# A minibinder on the strand edge of a UspA domain

The target is a UspA domain-containing protein, and the surface covered by the binder centres on the edge of a β-strand. On one side lies a helix bearing aromatic residues and an arginine, and on the other a second helix and loops that mix hydrophobic and polar groups. The 65-residue binder pairs its first strand with this edge and places a helix on either side.

Target sequence: MQPSEPTARVVVGVDGSPSSYAALRWADRYARAVGGVVEAVHVWDTPSAVGFAGPAIDPDFDLEQARERFAAELEATFPGERPPGLKEILVEGDPSETLIRASQGAELLVVGRRGRGAFARAMLGSVSQRCAQHAACPVVVVRQETESDPVH

Starting binder sequence: MTAKERFAEAIRRFVEAEGLTESDPDVLINHPGGQLVAVLRGGRLVPRDRPFDLDEDEKELVRRR

Co-folded model of the target and the binder:
């Protein structure tokens, strides 16, 4: 049964990039501090039908592959124990549009500073830039460069 | 307090309570519409009484209109 006040939703975009690992960990830490829950949103896009003119790739097969990758990403980020109340949300569609919609009513939207395919001079991916401009809640852009630089 | 101010205060409390350090990731935090609310560098909030040190892509993030 939900309490009378809604639990704070900390939405985080997951795309398997190093930045998304940092974003997931940051989101978990913030959610714990405020008594909220993390909503990990993995947005997958069936390869555009641009080159896809023949028999369709089985949509159920592509979905299962997306599920497996998402589960692997979550396990890699949270080995052994997932954050309490973690919601795993897998959505087919455009990443920016999906995350912006998910930000409605959310406490926070957390994204990585760079996504997959970021170029050397581009420190901010197009998804994170669009989310920062258009999301319905505050947006946290987390920089991730190296996981090999821990506190001793 | 405005919603922006409430959020900035929540972030400040979070940073202090968690004991973030220089190994924690740097973070930019924007209010809807791209307005920069806070920057975390070296595990600390960058003071608001001076310009944030933003790279070229980060400047585009906070560019209004």
């Amino acid at each position: 049964m939900q309490p009378s006040e809604p639990t704070a939703r900390v939405v985080v975009g997951v795309d398997g990039s190093p930045s998304s690992y940092a974003a997931l960990r940051w989101a978990d830490r913030y959610a714990r501090a405020v008594g909220g829950v993390v909503e990990a949103v993995h947005v997958w896009d069936t390869p555009s039908a641009v080159g896809f003119a023949g028999p369709a790739i089985d949509p159920d097969f592509d979905l299962e592959q997306a599920r497996e990758r998402f589960a692997a990403e979550l396990e890699a980020t949270f080995p052994g124990e997932r954050p309490p109340g973690l919601k795993e949300i897998l959505v087919e569609g455009d990443p920016s549009e999906t995350l912006i919609r998910a930000s409605q009513g959310a406490e926070l939207l957390v994204v990585g500073r760079r996504g997959r395919g970021a170029f050397a001079r581009a420190m901010l991916g197009s998804v994170s830039q669009r989310c920062a401009q258009h999301a319905a809640c505050p947006v946290v852009v987390v920089r991730q460069e190296t996981e090999s630089d821990p506190v001793h | 307090m405005t919603a922006k101010e409430r959020f900035a205060e929540a972030i400040r409390r979070f940073v202090e309570a968690e004991g973030l350090t220089e190994s924690d990731p740097d973070v930019l935090i924007n209010h809807p519409g791209g307005q920069l609310v806070a920057v975390l560098r070296g595990g600390r909030l960058v003071p608001r009484d001076r310009p944030f040190d933003l790279d070229e892509d980060e400047k585009e993030l906070v560019r209004r209109r």

All structures and effects on binding described here are computed, and none has been measured. Each trial makes one mutation in the template, meaning the best design so far, and a mutation is carried forward only if it improves on that design.

## The rim of the interface and the approach to the first strand

Trial 1 changes Ser23 to Tyr in the loop before the binder's first strand, where serine has no lasting contact with the target. Predicted affinity falls. The variant cannot be placed on the target with confidence, so contacts offer no explanation, though a bulky ring may be hard for this loop to accommodate.

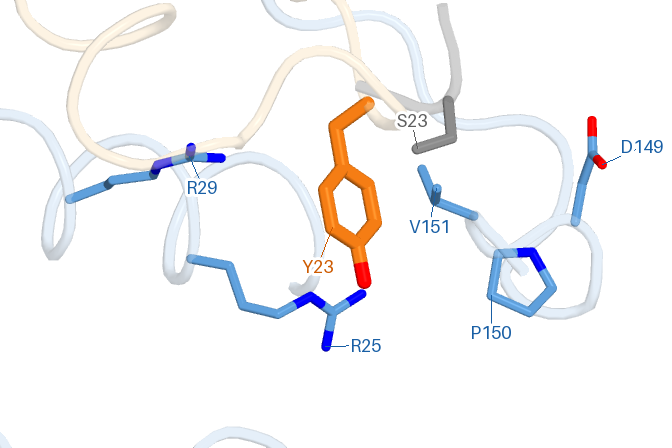
Ser23 to Tyr, overlaid on the template's pose, with the old side chain in gray, the new one in orange, and target residues including Arg25 and Arg29 in blue. These views use one predicted model apiece and draw its polar contacts as dashes; the text follows the consensus of the predictions, so the two can differ.

Trial 2 changes Val62 to Leu in the binder's second helix, where valine does not steadily touch the target. The mutation is predicted to be harmless but brings no gain. Leucine finds no partner either. Elsewhere, binder Leu61 meets target Gln129 while binder Gly33 loses its backbone hydrogen bond to target Gln133, changes that may offset each other.

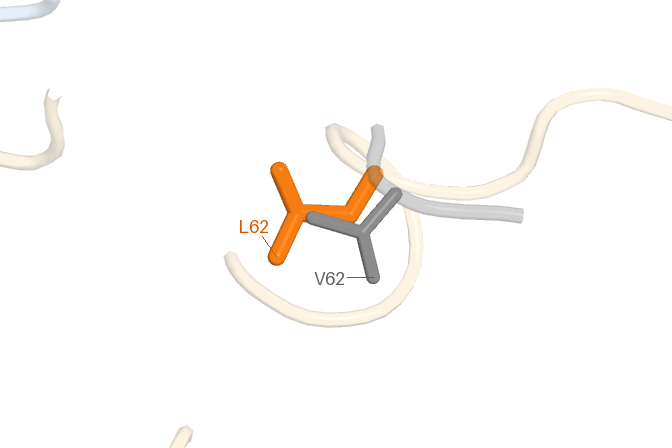
Val62 to Leu, with no target residue near enough to show.

In trial 3, Asp24 to Gly removes a binder loop carboxylate that forms a salt bridge with target Arg29. The modelled interaction gets weaker, and no reliable binding arrangement emerges. Glycine probably costs both the charge pairing and some of the loop's rigidity.

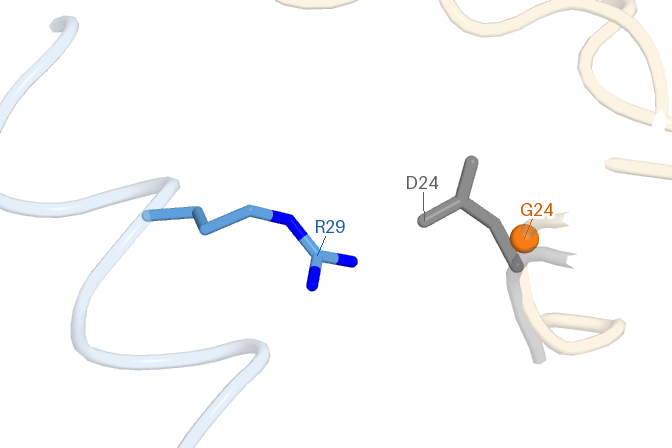
Asp24 to Gly beside target Arg29.

Trial 4 changes Ala10 to Ser in the binder's first helix, where the methyl group only grazes target Tyr30. Predicted affinity holds about level, and alanine stays. The new hydroxyl does hydrogen-bond to Tyr30, but such a bond may only repay the cost of taking both groups away from water.

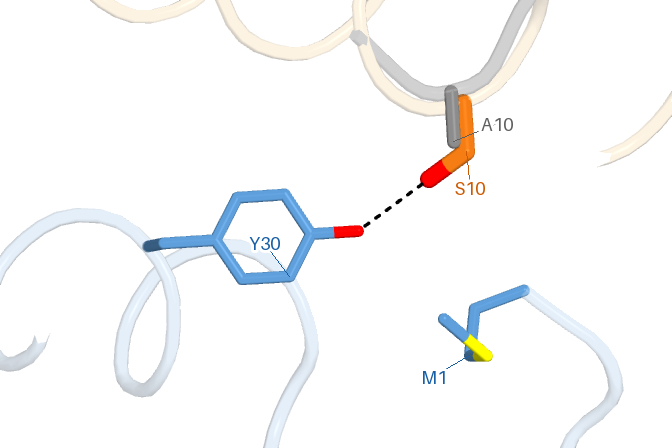
Ala10 to Ser with target Met1 and Tyr30.

Trial 5, Pro25 to Glu, replaces a binder loop residue whose ring rests against target Val142. This is predicted to weaken binding, and the binder's position becomes uncertain. A flexible, charged side chain is probably a poor substitute for a ring that both restrains the backbone and covers a hydrophobic spot.

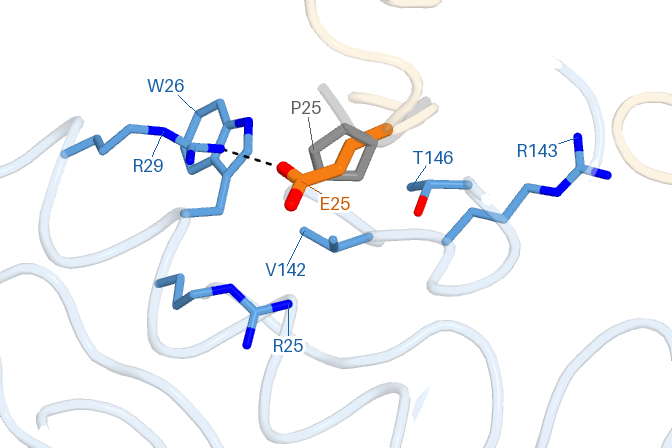
Pro25 to Glu among target residues including Trp26, Arg29, Val142 and Arg143.

Trial 6 changes Val27 to Phe in the binder's first strand, where valine nestles against target Trp26, Val140 and Val142. The mutation is predicted to be harmful. There is no dependable model of the new contacts, but the ring may be too large for the space beside the paired strands, however suitable its hydrophobic character.

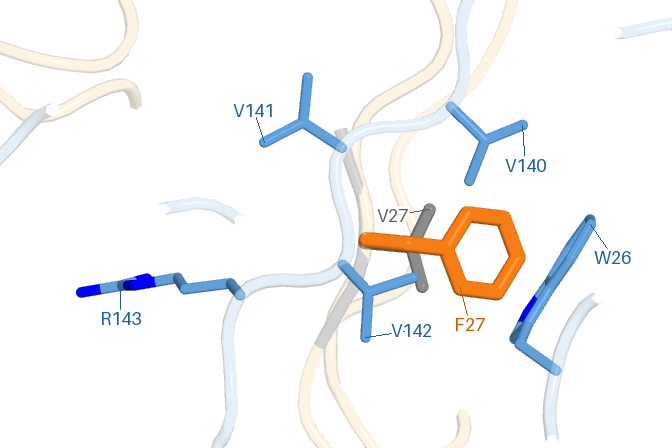
Val27 to Phe with target Trp26 and the stretch from Val140 to Arg143.

## The ends of the binder's helices

Trial 7 changes Leu54 to Pro at the start of the binder's second helix, where leucine has no consistent target partner. Predicted affinity rises, and this variant becomes the template. The binder shifts on the target, with Pro54 lying against target Gln129. Binder Leu28 now packs against target Val141, and binder Asn30 adds packing and a hydrogen bond to target Val139. In exchange, binder Gly33 and Gly34 give up backbone hydrogen bonds to target Gln133 and Ala132, and binder Leu61 leaves target Leu124. Proline fits well in the first turn of a helix, and its rigidity may favor a seating that brings the strands into closer contact.

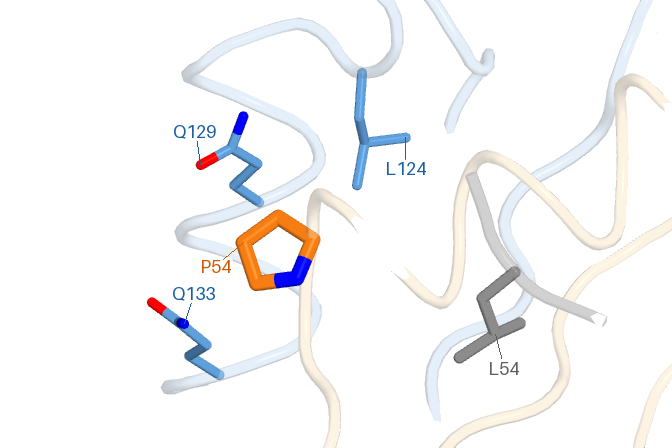
Leu54 to Pro near target Leu124, Gln129 and Gln133, with the old binder overlaid on the new pose.

Trial 8 changes Glu18 to Ile near the end of the binder's first helix. Glutamate engages target Arg29 through a salt bridge, packing and a hydrogen bond involving the backbone. The modelled interaction gets much weaker, leaving no trustworthy placement of the binder. Isoleucine cannot pair with a positive charge, and together with trial 3 this suggests that the arginine needs its acidic partners.

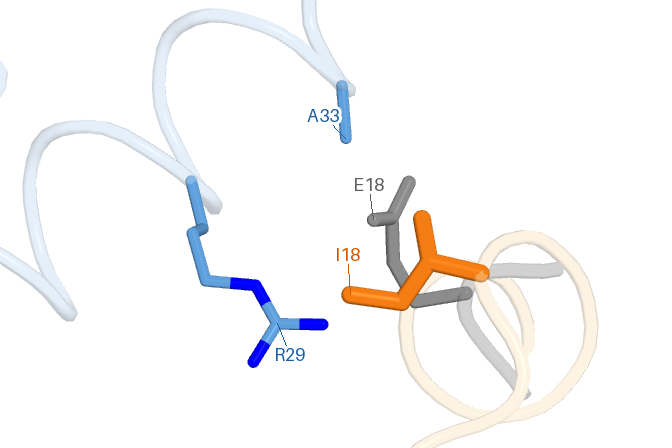
Glu18 to Ile beside target Arg29 and Ala33.

## The paired strands and their flanks

Trial 9 returns to the binder proline that covers target Val142, changing Pro25 to Tyr. Predicted affinity falls sharply, and the complex cannot be modelled with confidence. Since both a charged and an aromatic replacement do poorly, proline's compact shape or constrained backbone is probably what matters.

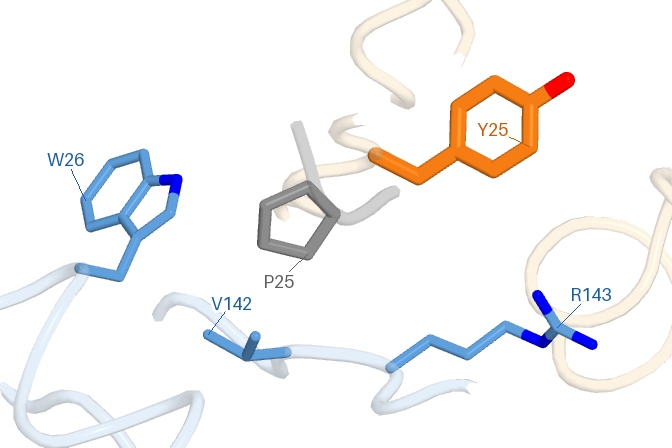
Pro25 to Tyr, overlaid on the template's pose, with target Trp26, Val142 and Arg143.

In trial 10, Leu28 to Val shortens a binder strand residue that meets target Val141 through both backbone hydrogen bonding and packing. The modelled interaction is about as strong as before, so the template keeps leucine. Valine preserves both kinds of contact, as might be expected of a hydrophobic residue well suited to strands. Nearby, binder Asn30 trades side-chain contact with target Val139 for Ala132.

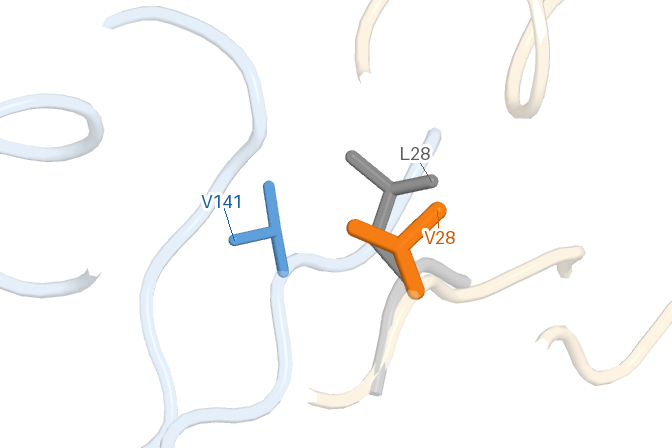
Leu28 to Val against target Val141.

Trial 11 changes Asp26 to Gln just before the binder's first strand, where the backbone hydrogen-bonds to that of target Arg143. The mutation is predicted to weaken binding. The backbone bond survives, although binder Glu18 stops packing against target Arg29. These contacts do not fully explain the result; aspartate may offer longer-range attraction to Arg143 or help shape the loop.

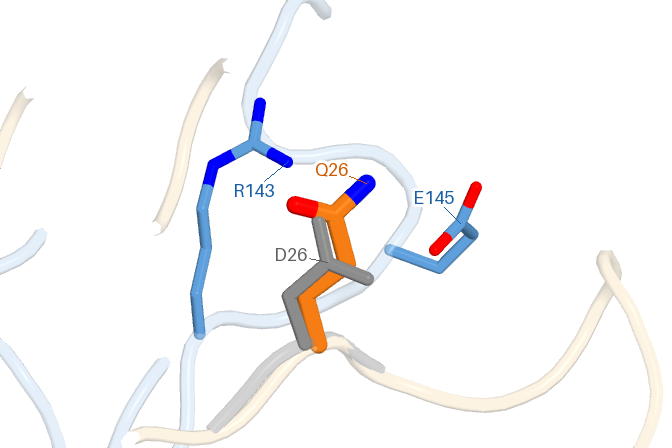
Asp26 to Gln with target Arg143 and Glu145.

Trial 12, Val27 to Ala, trims the binder side chain that touches target Trp26, Val140 and Val142. It is predicted to be helpful, and Ala27 joins Pro54 in the template. Alanine makes only light contact with target Val140, Val141 and Val142, so added packing cannot be the reason. In view of the phenylalanine result, the space may be tight enough that even valine crowds the strand pairing.

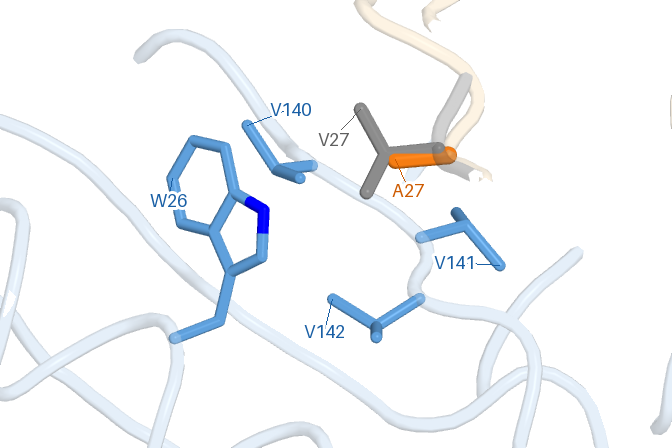
Val27 to Ala with target Trp26, Val140, Val141 and Val142.

Trial 13 changes Gly34 to Ala at the start of the binder's second strand, where glycine brushes target Ala132 and Gln133. Predicted affinity falls steeply. Alanine has no steady contact there, binder Leu28 loses its packing against target Leu124 and Val141, and binder Asn30 loses its side-chain hydrogen bond to target Val139. The chain may need a conformation that only glycine adopts easily, so that an added methyl disturbs the neighbouring strand.

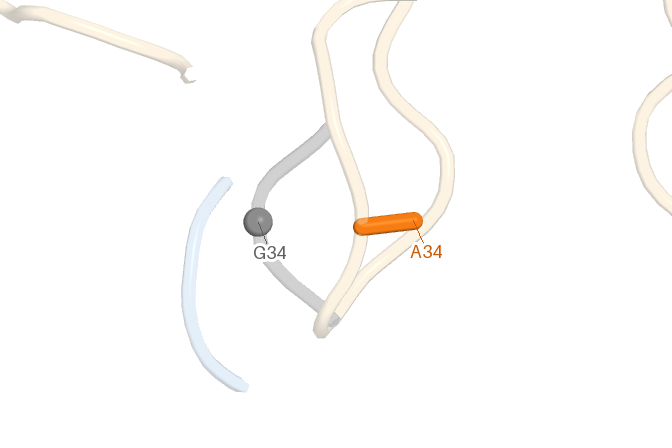
Gly34 to Ala, with the old binder overlaid on the new pose and no target residue close enough to draw.

Trial 14 changes Asn30 to Leu in the binder's first strand, where asparagine packs against target Val139 and hydrogen-bonds to it through both backbone and side chain. Predicted affinity is essentially unchanged, and asparagine remains. Leucine keeps the backbone pairing and lies against target Ala132 and Val139, so hydrophobic contact plausibly makes up for the missing side-chain bond.

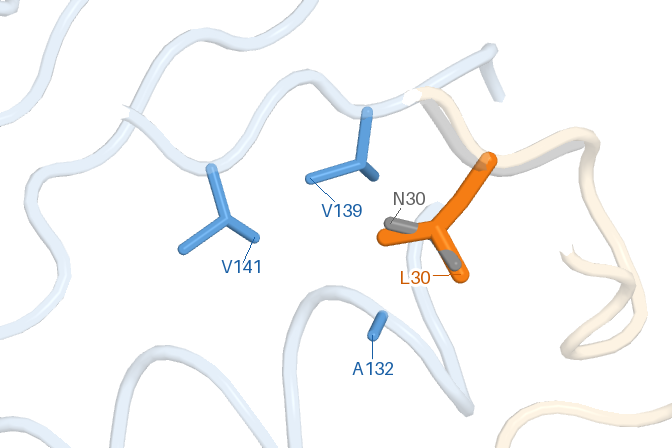
Asn30 to Leu among target Ala132, Val139 and Val141.

## The outer sheet, the central contacts and the helix faces

In trial 15, Val46 to Glu puts a charge on the binder's third strand, where valine makes no regular contact with the target. The mutation is predicted to be harmless, without any benefit, and is not kept. Glutamate also stays clear of the target, which probably explains the tolerance, although binder Glu58 loses a contact with target Ala122.

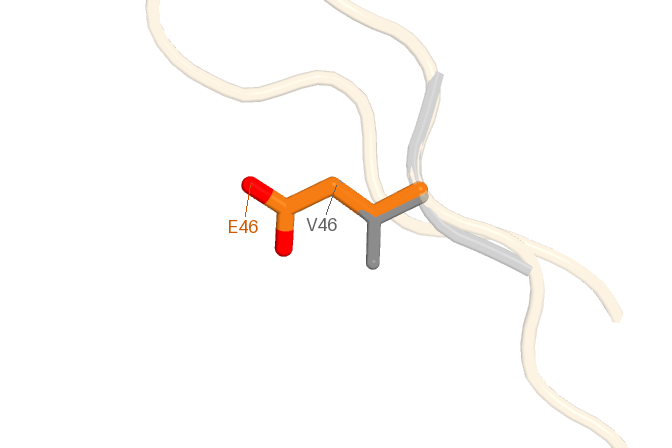
Val46 to Glu, with no target residue within drawing distance.

Trial 16 changes Phe14 to Ile in the binder's first helix, where the ring lies across Trp26, Arg29, Tyr30 and Ala33 of the target helix. This is predicted to weaken binding greatly, and no convincing bound arrangement remains. Isoleucine is hydrophobic too, but it probably lacks the reach and flat face needed to span this aromatic patch.

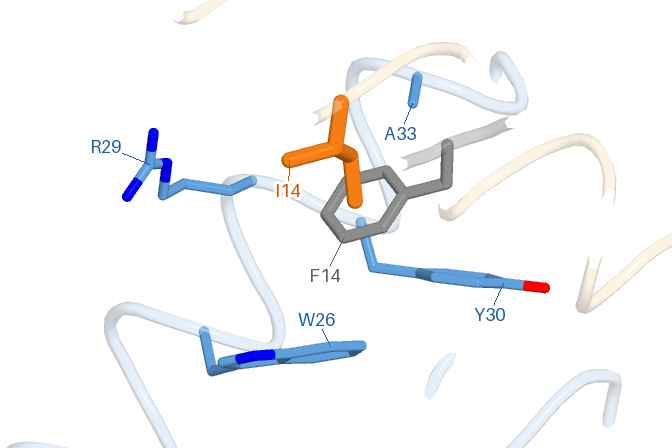
Phe14 to Ile facing target Trp26, Arg29, Tyr30 and Ala33.

Trial 17, Ala27 to Gly, removes the binder methyl group that lightly touches target Val140, Val141 and Val142. The modelled interaction gets far weaker. Glycine still skims Val141 and Val142, while further away binder Phe52 loses contact with target Gln129 and binder Glu58 gains one with target Leu124. The position seems to need a small side chain, and having none may leave a gap or make the strand too flexible.

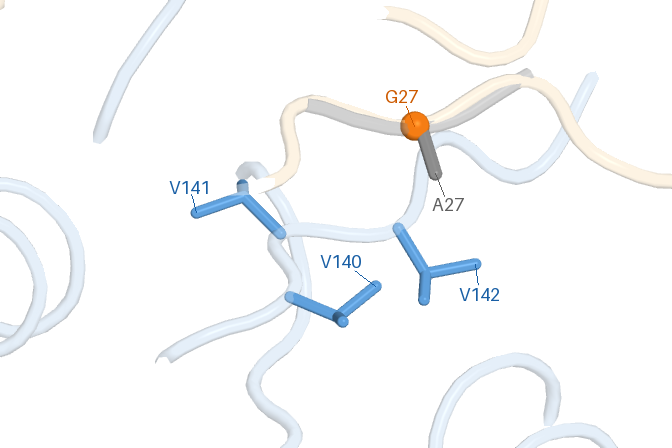
Ala27 to Gly alongside target Val140, Val141 and Val142.

Trial 18 changes Glu58 to Val in the binder's second helix, where glutamate forms a salt bridge with target Arg113 and touches Ala122 and Met123. The mutation is predicted to strengthen binding and enters the template. Valine gives up the salt bridge and settles against target Met123 and Leu124. Binder His31 gains contact with target Pro138, as does binder Lys59 with target Met123. Against this, binder Leu28 loses its packing, binder Asn30 loses its side-chain hydrogen bond, and binder Arg41 approaches the like-charged target Arg143. Covering the hydrophobic loop is probably worth more than the charge pair, though the other rearrangements may contribute.

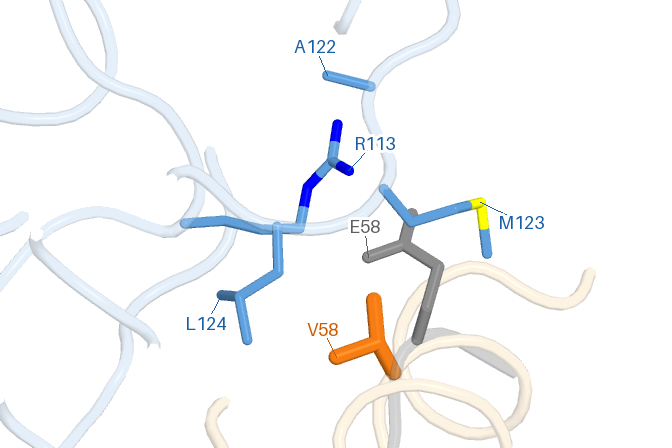
Glu58 to Val with target Arg113, Ala122, Met123 and Leu124.

## The whole interface

The best design overall combines Leu54 to Pro, Val27 to Ala and Glu58 to Val. Its modelled interaction is far stronger than that of the starting binder, and its interface is predicted with confidence.

Final binder sequence: MTAKERFAEAIRRFVEAEGLTESDPDALINHPGGQLVAVLRGGRLVPRDRPFDPDEDVKELVRRR

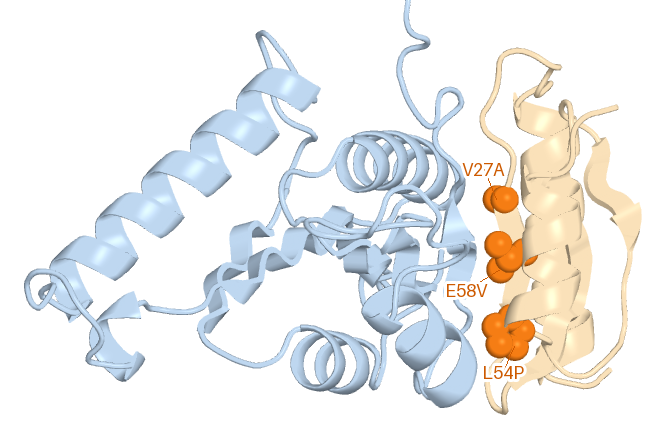
The final complex, with the target in pale blue, the binder in pale orange, and side chains that differ from the start as orange spheres.

The predictions favor a binder whose backbone at positions 26, 28 and 30 pairs with target Arg143, Val141 and Val139. Side chains along this stretch have some freedom: leucine or valine serves at 28 and asparagine or leucine at 30, while aspartate is preferred to glutamine at 26. Binder position 27 is sensitive to size, with alanine favored over glycine, valine and phenylalanine. On either side, binder Pro25 and Gly34 are best retained, probably for the backbone shapes they allow.

Against the target's aromatic helix, the predictions favor the broad ring of binder Phe14, with acidic residues at 18 and 24 to meet target Arg29. On the opposite flank, they favor proline at binder position 54 beside target Gln129, and a compact hydrophobic residue at 58 against target Met123 and Leu124. The changes to avoid are those that crowd or loosen the paired strand, replace its flanking proline or glycine, remove the ring at 14, or leave target Arg29 without either of its acidic partners.